How does a small protein hold on to a surface that is greasy in one place, acidic in the next, and edged with loops? That is the problem posed by the SMI1/KNR4 family protein from Pseudomonas. Its site offers the nonpolar or aromatic side chains of Y3, L4, V31, F40, Y113 and F127. Among them sit the acids E7, D85, D88 and E128, and the loops expose backbone groups that look for hydrogen-bonding partners. A binder has to satisfy all three at once.

The structures here are computer models, and each binding effect is a prediction from scoring those modelled interfaces, not a measurement.

Target sequence: MTYLDEELIEDFKKINTPIVILPKERHNSIVQKINDNIPFSGSQIAWSLLEKSTYLGATTSQPALKSLDKKIKLIAEGDVLLVGDSTDNAYSINVKDLFLALRIFSTIPQHTYITQEDQSWIACISFEGDIYFAIL

Starting binder, a minibinder of 88 residues: SSSSSSADAPKGLGAGEREDLAPGVTMKNLVNEMYPLYKKYGLKESALAFRRELERLVDEGASSEELLALVEESLADFAAEAAAVEAA

Predicted structure:
Amino acid sequence: MTYLDEELIEDFKKINTPIVILPKERHNSIVQKINDNIPFSGSQIAWSLLEKSTYLGATTSQPALKSLDKKIKLIAEGDVLLVGDSTDNAYSINVKDLFLALRIFSTIPQHTYITQEDQSWIACISFEGDIYFAIL
Amino acid sequence: SSSSSSADAPKGLGAGEREDLAPGVTMKNLVNEMYPLYKKYGLKESALAFRRELERLVDEGASSEELLALVEESLADFAAEAAAVEAA
Repeated sequence: MTYLDEELIEDFKKINTPIVILPKERHNSIVQKINDNIPFSGSQIAWSLLEKSTYLGATTSQPALKSLDKKIKLIAEGDVLLVGDSTDNAYSINVKDLFLALRIFSTIPQHTYITQEDQSWIACISFEGDIYFAIL
Repeated sequence: SSSSSSADAPKGLGAGEREDLAPGVTMKNLVNEMYPLYKKYGLKESALAFRRELERLVDEGASSEELLALVEESLADFAAEAAAVEAA
């Protein structure tokens, strides 16, 4: 478990929000499927190659995180998966708690990817603080 | 075989974990070792700048020697900054 994983888990504990911690094998499986099916430019998704992608703004703007939350809640039910490039675990959280998860994950220096099990959509909060969303 | 010059840069989510920047040094390990130190001394913006520059060099296909030089320079700068904070 990495330092960033420990910090995330502690942050969720502080706000009493339940998360499901998925083991590294599940993290690697989710990542493999993303890498196999989505074009990348270096360490980031090549958003310009995705027809249904949109830029939602920067994490320094409160409306950008709320916009991402609303976009996901319009199309997702149940559990949402979060993975990152510098954490070992995958995280599952109910979509009702998604905004709290987005706020916590936006505070650590990694590219965070958000999706569901079927990967019908994907979002990214980059370590630079840029927020993207795409229908796949 | 490809006629491209150097080896392809790593791509995809977790590329930094899958390929060493130098022997025994990955992006993931480096971030997890450096971030708590930067946070302790209130140097979070320096940590973000360091990672941004490192990723730029990786994307440009920089050699392991160039990447290690950046890491060593950044650690030296951090050590000096941390010493100045502790002396204050």

Look first at how the starting binder is modelled. A loop near its front end lays L13 among the target's V31, F40, D85 and Y113. Helix 1 brings N32, Y35 and P36 to the target's first few residues, while K28 pairs with D88 and K39 with E7. Helix 2 supplies R51, which forms a salt bridge with the target's D85, and R52 and E55, which lie against F127. Helix 3 stays away from the target. This is the first working design, and each step is compared with the working design of the moment.

Is K11E a gain-of-affinity substitution? Prediction: no, affinity is unchanged, and the working design stays as it is. Binder residue 11 is in the front loop, where the lysine only grazes the target's G42. The glutamate is just as peripheral, near F40, S41 and G42. Reversing a charge probably matters little here because the side chain has so little to interact with.

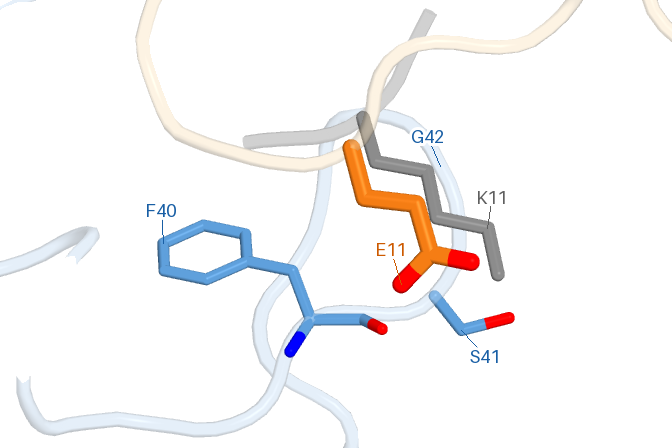
Close-up of K11E beside the target's F40, S41 and G42, with the old side chain in gray, the new one in orange and the target's residues in blue. Here and below, any dashes link polar atoms that lie close in one sampled model; some don't hold up in repeat predictions, and the text doesn't count them.

What's the binding outcome of D59E? Prediction: no meaningful shift, so D59 stays. This position is on helix 2, and in the working design the aspartate has no steady partner on the target. The longer glutamate rests against the target's G42. The negative charge is the same in both, and one extra light contact is probably too little to register.

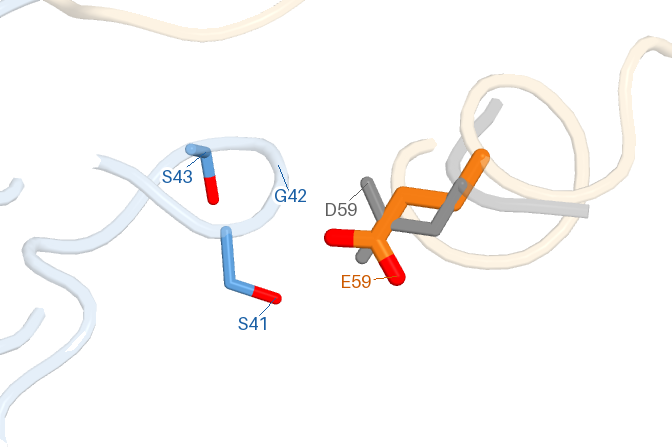
Close-up of D59E with the target's S41, G42 and S43.

What does L13Y/R51N do to the binder's affinity for the target? Prediction: nothing meaningful; affinity holds steady, and the pair is not carried forward. The way it holds steady is instructive, because the whole binder shifts in the model. Y13 leaves the greasy pocket for the target's G42 and S43, and the binder's A15 moves in beside I34 and Y113, with a backbone hydrogen bond to N35. N51 gives up the salt bridge with D85 but keeps F127 and bonds to its backbone. The new contacts plausibly offset the lost ones, though the pair doesn't show what either substitution does alone.

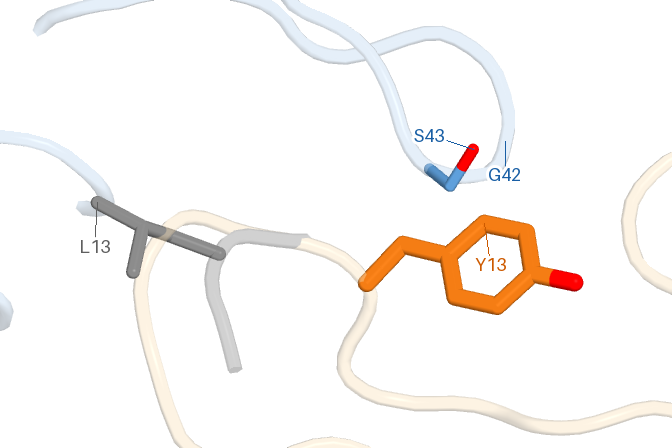
Close-up of L13Y near the target's G42 and S43, with the old binder laid onto the new pose.

Is N32D likely to make the binder stickier toward the target? Prediction: no, likely far less sticky, and N32 stays. In the middle of helix 1, the asparagine hydrogen-bonds to the target's T2 and to the backbone of Y3, L4 and S86, while also nestling against T2 and L4. With aspartate, the model no longer settles on a trustworthy arrangement, so there are no new contacts to read. The likely culprit is the exchange of a neutral amide for a negative charge in the middle of that network.

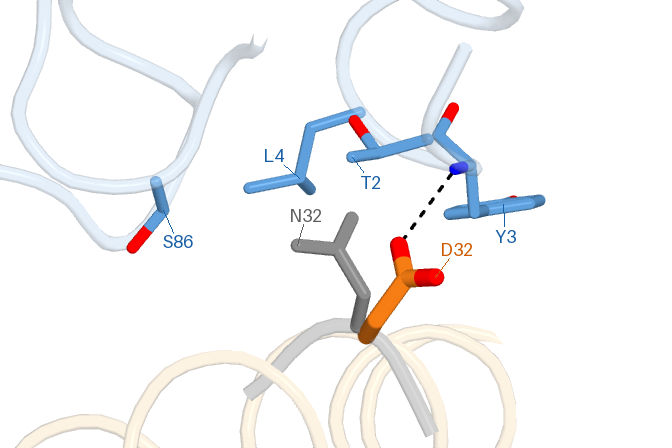
Close-up of N32D with the target's T2, Y3, L4 and S86.

Is L70F a gain-of-affinity substitution? Prediction: yes, affinity improves plainly, and F70 joins the working design. Yet residue 70 is on helix 3, and neither the leucine nor the phenylalanine reaches the target. The one recorded change is that the binder's E55 no longer sits close to the target's E128, a like-charged neighbor. The same change accompanies K11E and D59E, which gain nothing, so the contacts leave this improvement unexplained.

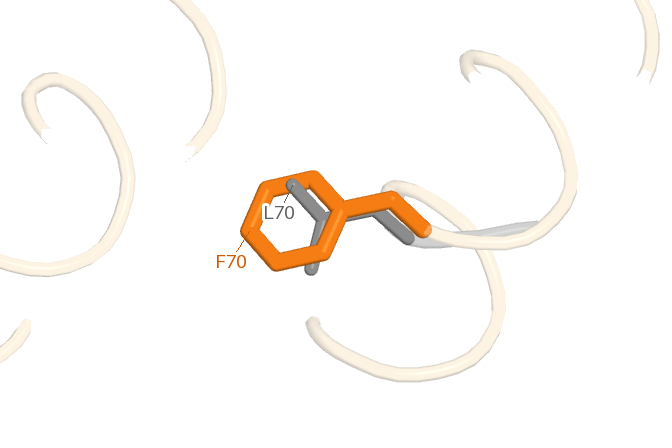
Close-up of L70F, with no target residue close enough to be drawn.

What's the binding outcome of K11G? Prediction: no meaningful shift, and K11 stays. The lysine skirts the target's F40 and G42, and glycine, with no side chain to speak of, stays near the same two residues. If removing the side chain altogether costs nothing, the lysine was probably contributing little.

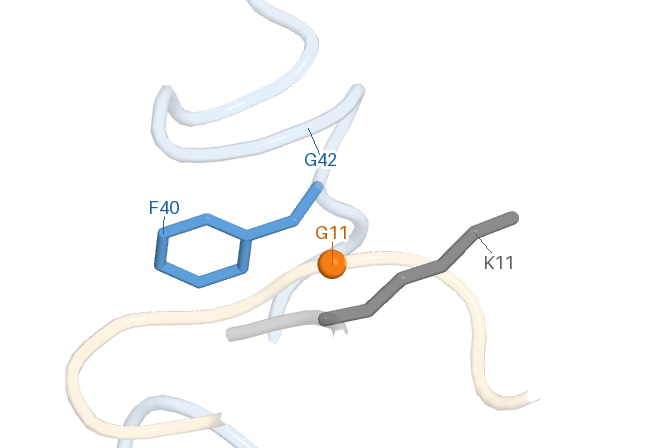
Close-up of K11G with the target's F40 and G42.

What does K40E/A79E do to the binder's affinity for the target? Prediction: raises it, by a large margin, and both substitutions are carried forward. Residue 40 is on helix 1 and residue 79 on helix 3, and neither touches the target before or after. The contacts that change are elsewhere: N32 now meets the target's Y3, while E55 trades F127 for S43 and a hydrogen bond to Q44. Those gains accompany the improvement, but they don't show how two distant glutamates would produce it, or which one matters.

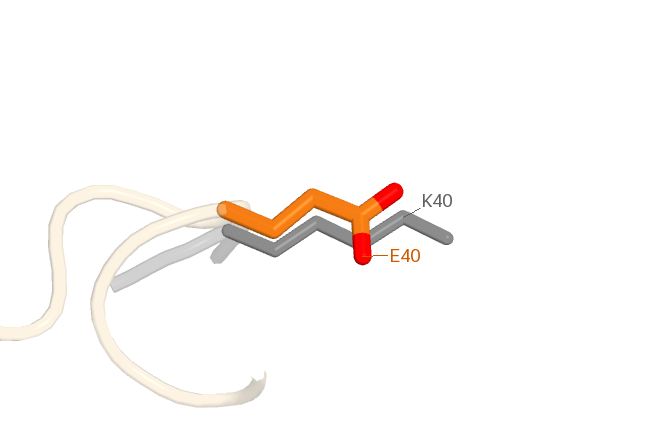
Close-up of K40E, with no target residue close enough to be drawn.

Is K11R/E55I likely to make the binder stickier toward the target? Prediction: no, likely far less sticky, and the working design keeps K11 and E55. R11 stays at the fringe, near the target's F40 and G42. On helix 2, E55 touches S43 and H111 and hydrogen-bonds to Q44 and H111, despite the nearby acid D85; I55 has no steady contact at all. Around it, R52 loses its salt bridge with E128, and D59 loses its hold on G42 and S43. Isoleucine can't replace a polar side chain's hydrogen bonds, which probably accounts for some of the loss, although the two substitutions are tested only together.

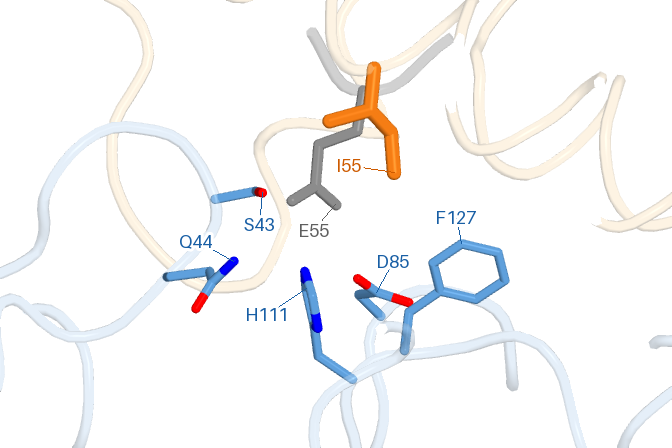
Close-up of E55I with the target's S43, Q44, D85, H111 and F127.

Is A47F/A80E a gain-of-affinity substitution? Prediction: yes, affinity improves plainly, and both substitutions enter the working design. Position 47, on helix 2, changes from an alanine that touches nothing to a phenylalanine resting on the target's P109. Position 80, on helix 3, remains clear of the target. Nearby contacts are reshuffled: K28 gains T2 but loses T87, and V31 meets S86. A broad aromatic ring against a proline is a plausible source of the gain, but A80E comes along with it and can't be ruled out.

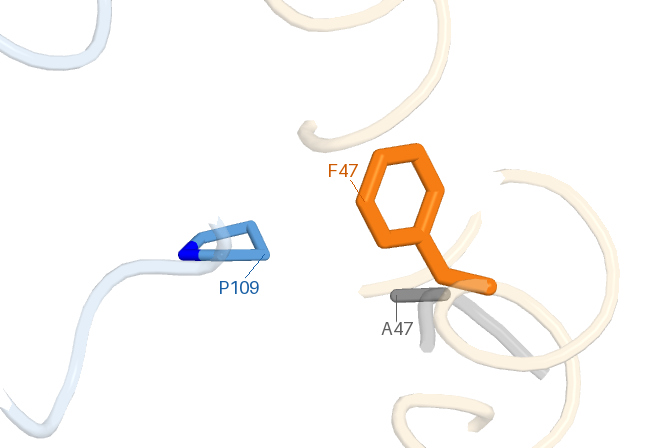
Close-up of A47F against the target's P109.

What's the binding outcome of Y35F/F47L? Prediction: a large reduction, and Y35 and F47 both stay. At first sight little has changed. F35, on helix 1, still covers the target's Y3, L4 and P109, and L47 still lies on P109. Meanwhile K28 loses its contact with T2 and its hydrogen bond to the backbone of T87. One substitution removes a hydroxyl and the other an aromatic ring, and either loss might matter, but the contacts don't explain so large a drop.

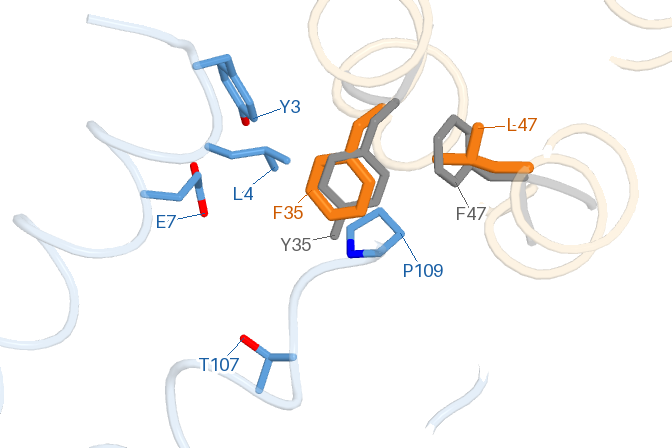
Close-up of Y35F and F47L with the target's Y3, L4, E7, T107 and P109.

What does A7S/L30F do to the binder's affinity for the target? Prediction: lowers it, plainly, so neither is kept. Residue 7 is in the front loop and residue 30 on helix 1, and neither touches the target in either version. The damage shows up elsewhere: L13 loses its backbone hydrogen bond to N35, K28 its contact with T2, and E55 its hydrogen bond to Q44. K44 gains a bond to the backbone of T107. The larger ring at position 30 may disturb the binder's own packing, but nothing here separates it from A7S.

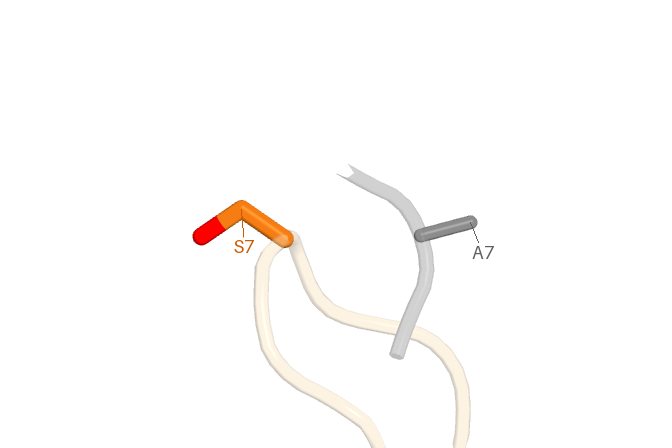
Close-up of A7S, with the old binder laid onto the new pose and no target residue close enough to be drawn.

Is V31E likely to make the binder stickier toward the target? Prediction: no, likely far less sticky, and the binder's V31 stays. On helix 1, this valine lies against the target's S86. The glutamate does form a hydrogen bond to S86, and Y35 gains one to E7. But neighboring N32 loses its bonds to T2 and to the backbone of L4, along with its contact with Y3. A charged side chain probably suits this spot poorly, and one new hydrogen bond doesn't make up for it.

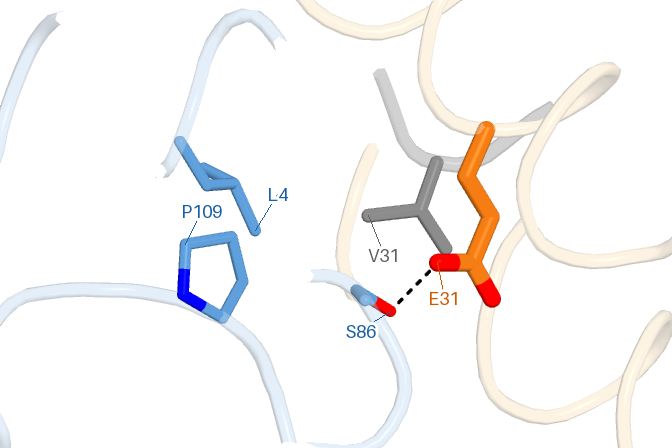
Close-up of V31E with the target's L4, S86 and P109.

Is P36Q/R51H a gain-of-affinity substitution? Prediction: no, it reduces affinity, and by a lot; P36 and R51 remain. In the working design, P36 on helix 1 sits against the target's Y3. R51 on helix 2 does much more: a salt bridge with D85, hydrogen bonds to S86 and to the backbone of P109, and contact with F127. The changed binder has no reliably modelled position on the target, so its contacts can't be read. Histidine is smaller than arginine and often uncharged, which could weaken the hold on D85, but P36Q may share the blame.

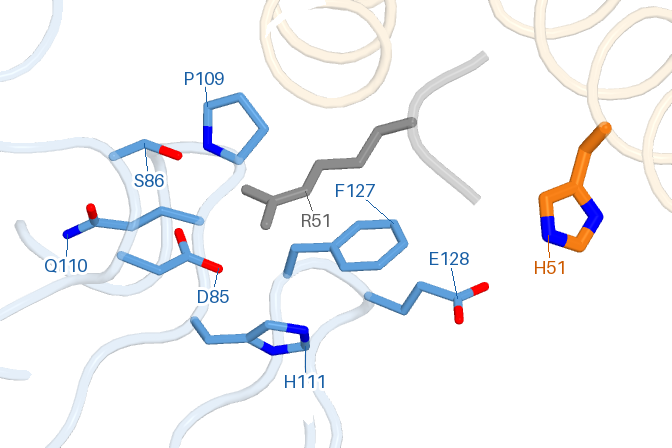
Close-up of R51H, laid onto the earlier design's pose, with the target's D85, S86, P109, Q110, H111, F127 and E128.

What's the binding outcome of D8N/E19P? Prediction: no meaningful shift, and the working design is unchanged. Both positions are in the front loop, and neither has a steady contact with the target before or after. Two acids disappear without visible consequence, probably because they are too far from the target to matter much.

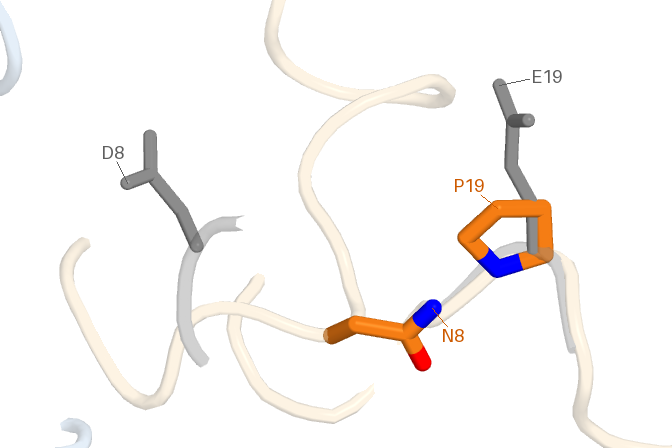
Close-up of D8N and E19P, with the old binder laid onto the new pose and no target residue close enough to be drawn.

What does P36W do to the binder's affinity for the target? Prediction: lowers it, plainly, and P36 stays. The tryptophan still lies against the target's Y3, as the proline does. There are even gains nearby: K28 meets T87, N32 meets L4, and Y35 hydrogen-bonds to E7. Against that, V31 loses S86. The likeliest reading is that so bulky a side chain fits poorly here, even beside an aromatic partner.

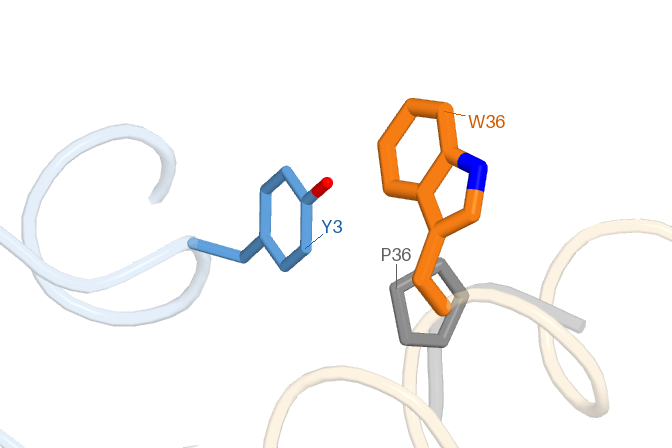
Close-up of P36W with the target's Y3.

Is A22P/V58I likely to make the binder stickier toward the target? Prediction: no, likely unchanged, and neither substitution is adopted. Residue 22 is in the loop before helix 1 and residue 58 is on helix 2; neither touches the target in either version. K28 loses its hydrogen bond to the backbone of T87, yet the prediction doesn't move, so that bond is probably not decisive by itself.

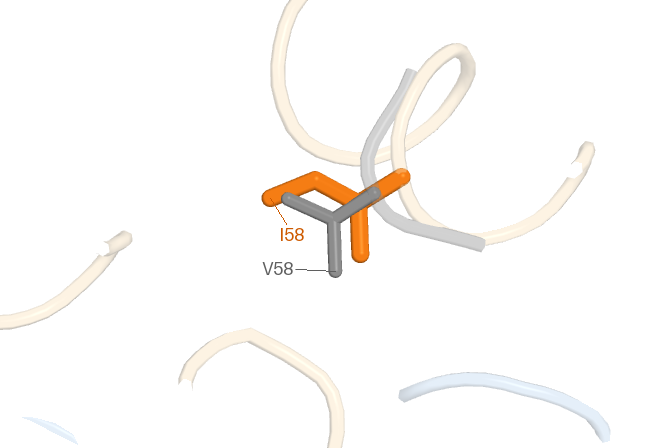
Close-up of V58I, with no target residue close enough to be drawn.

Is R51K/R52E a gain-of-affinity substitution? Prediction: no, it reduces affinity, and the drop is large; both arginines stay. These neighbors on helix 2 meet the target's acids, R51 at D85 and R52 at E128. K51 keeps only its contact with F127, losing the salt bridge and the hydrogen bonds to S86 and the backbone of P109. E52 now faces E128, acid against acid. That reversed charge likely hurts, but the step doesn't divide the loss between the two positions.

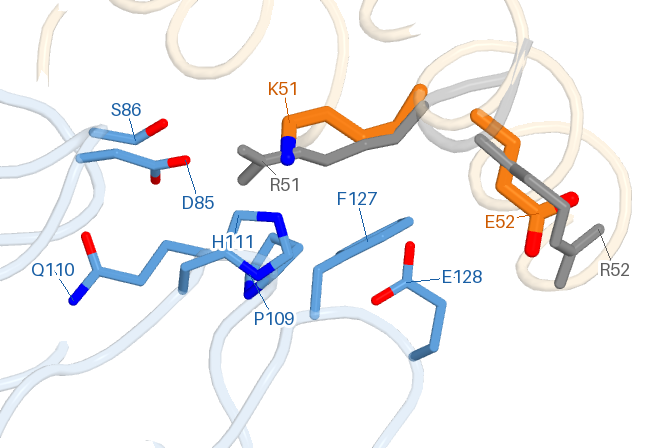
Close-up of R51K and R52E with the target's D85, S86, P109, Q110, H111, F127 and E128.

So which design stands as the best overall? It is the one carrying L70F, K40E/A79E and A47F/A80E, predicted to bind far better than the starting binder.

Final binder: SSSSSSADAPKGLGAGEREDLAPGVTMKNLVNEMYPLYKEYGLKESFLAFRRELERLVDEGASSEELLAFVEESLADFEEEAAAVEAA

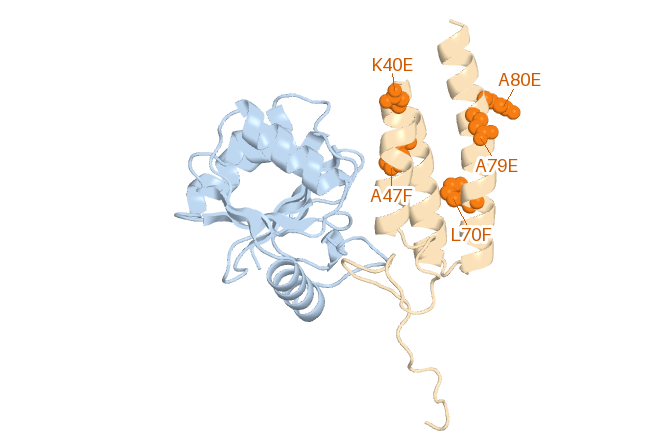
The whole final complex, with the target in pale blue, the binder in pale orange and the side chains that differ from the start as orange spheres.

What, then, does this target want from a binder? The predictions favor a neutral, hydrogen-bonding asparagine at position 32, facing T2, Y3, L4 and S86; aspartate there is costly. Beside it, they favor a small nonpolar residue at 31 rather than a glutamate, and the compact proline at 36 rather than a tryptophan.

On helix 2, they favor arginines at 51 and 52, opposite D85 and E128. The doubt is real, though: R51N is tolerated alongside L13Y in an earlier design, and the harmful changes at 51 each come with a partner. A polar residue at 55, within reach of S43, Q44 and H111, looks better than isoleucine, again from a paired step. An aromatic at 47 against P109 looks promising, and keeping Y35 together with F47 is the safer choice, since their separate contributions are unknown.

In the front loop, L13 fills a greasy pocket, but the tyrosine step suggests that the binder can shift and compensate. Position 11 accepts glutamate or glycine with little effect, so it is a poor place to look for gains.

Finally, residues that never touch the target still count. L70F helps by itself, and K40E/A79E helps as a pair, for reasons the contacts don't reveal. The predictions favor protecting the central contacts first, avoiding misplaced charge and excess bulk among them, and testing distant substitutions one at a time.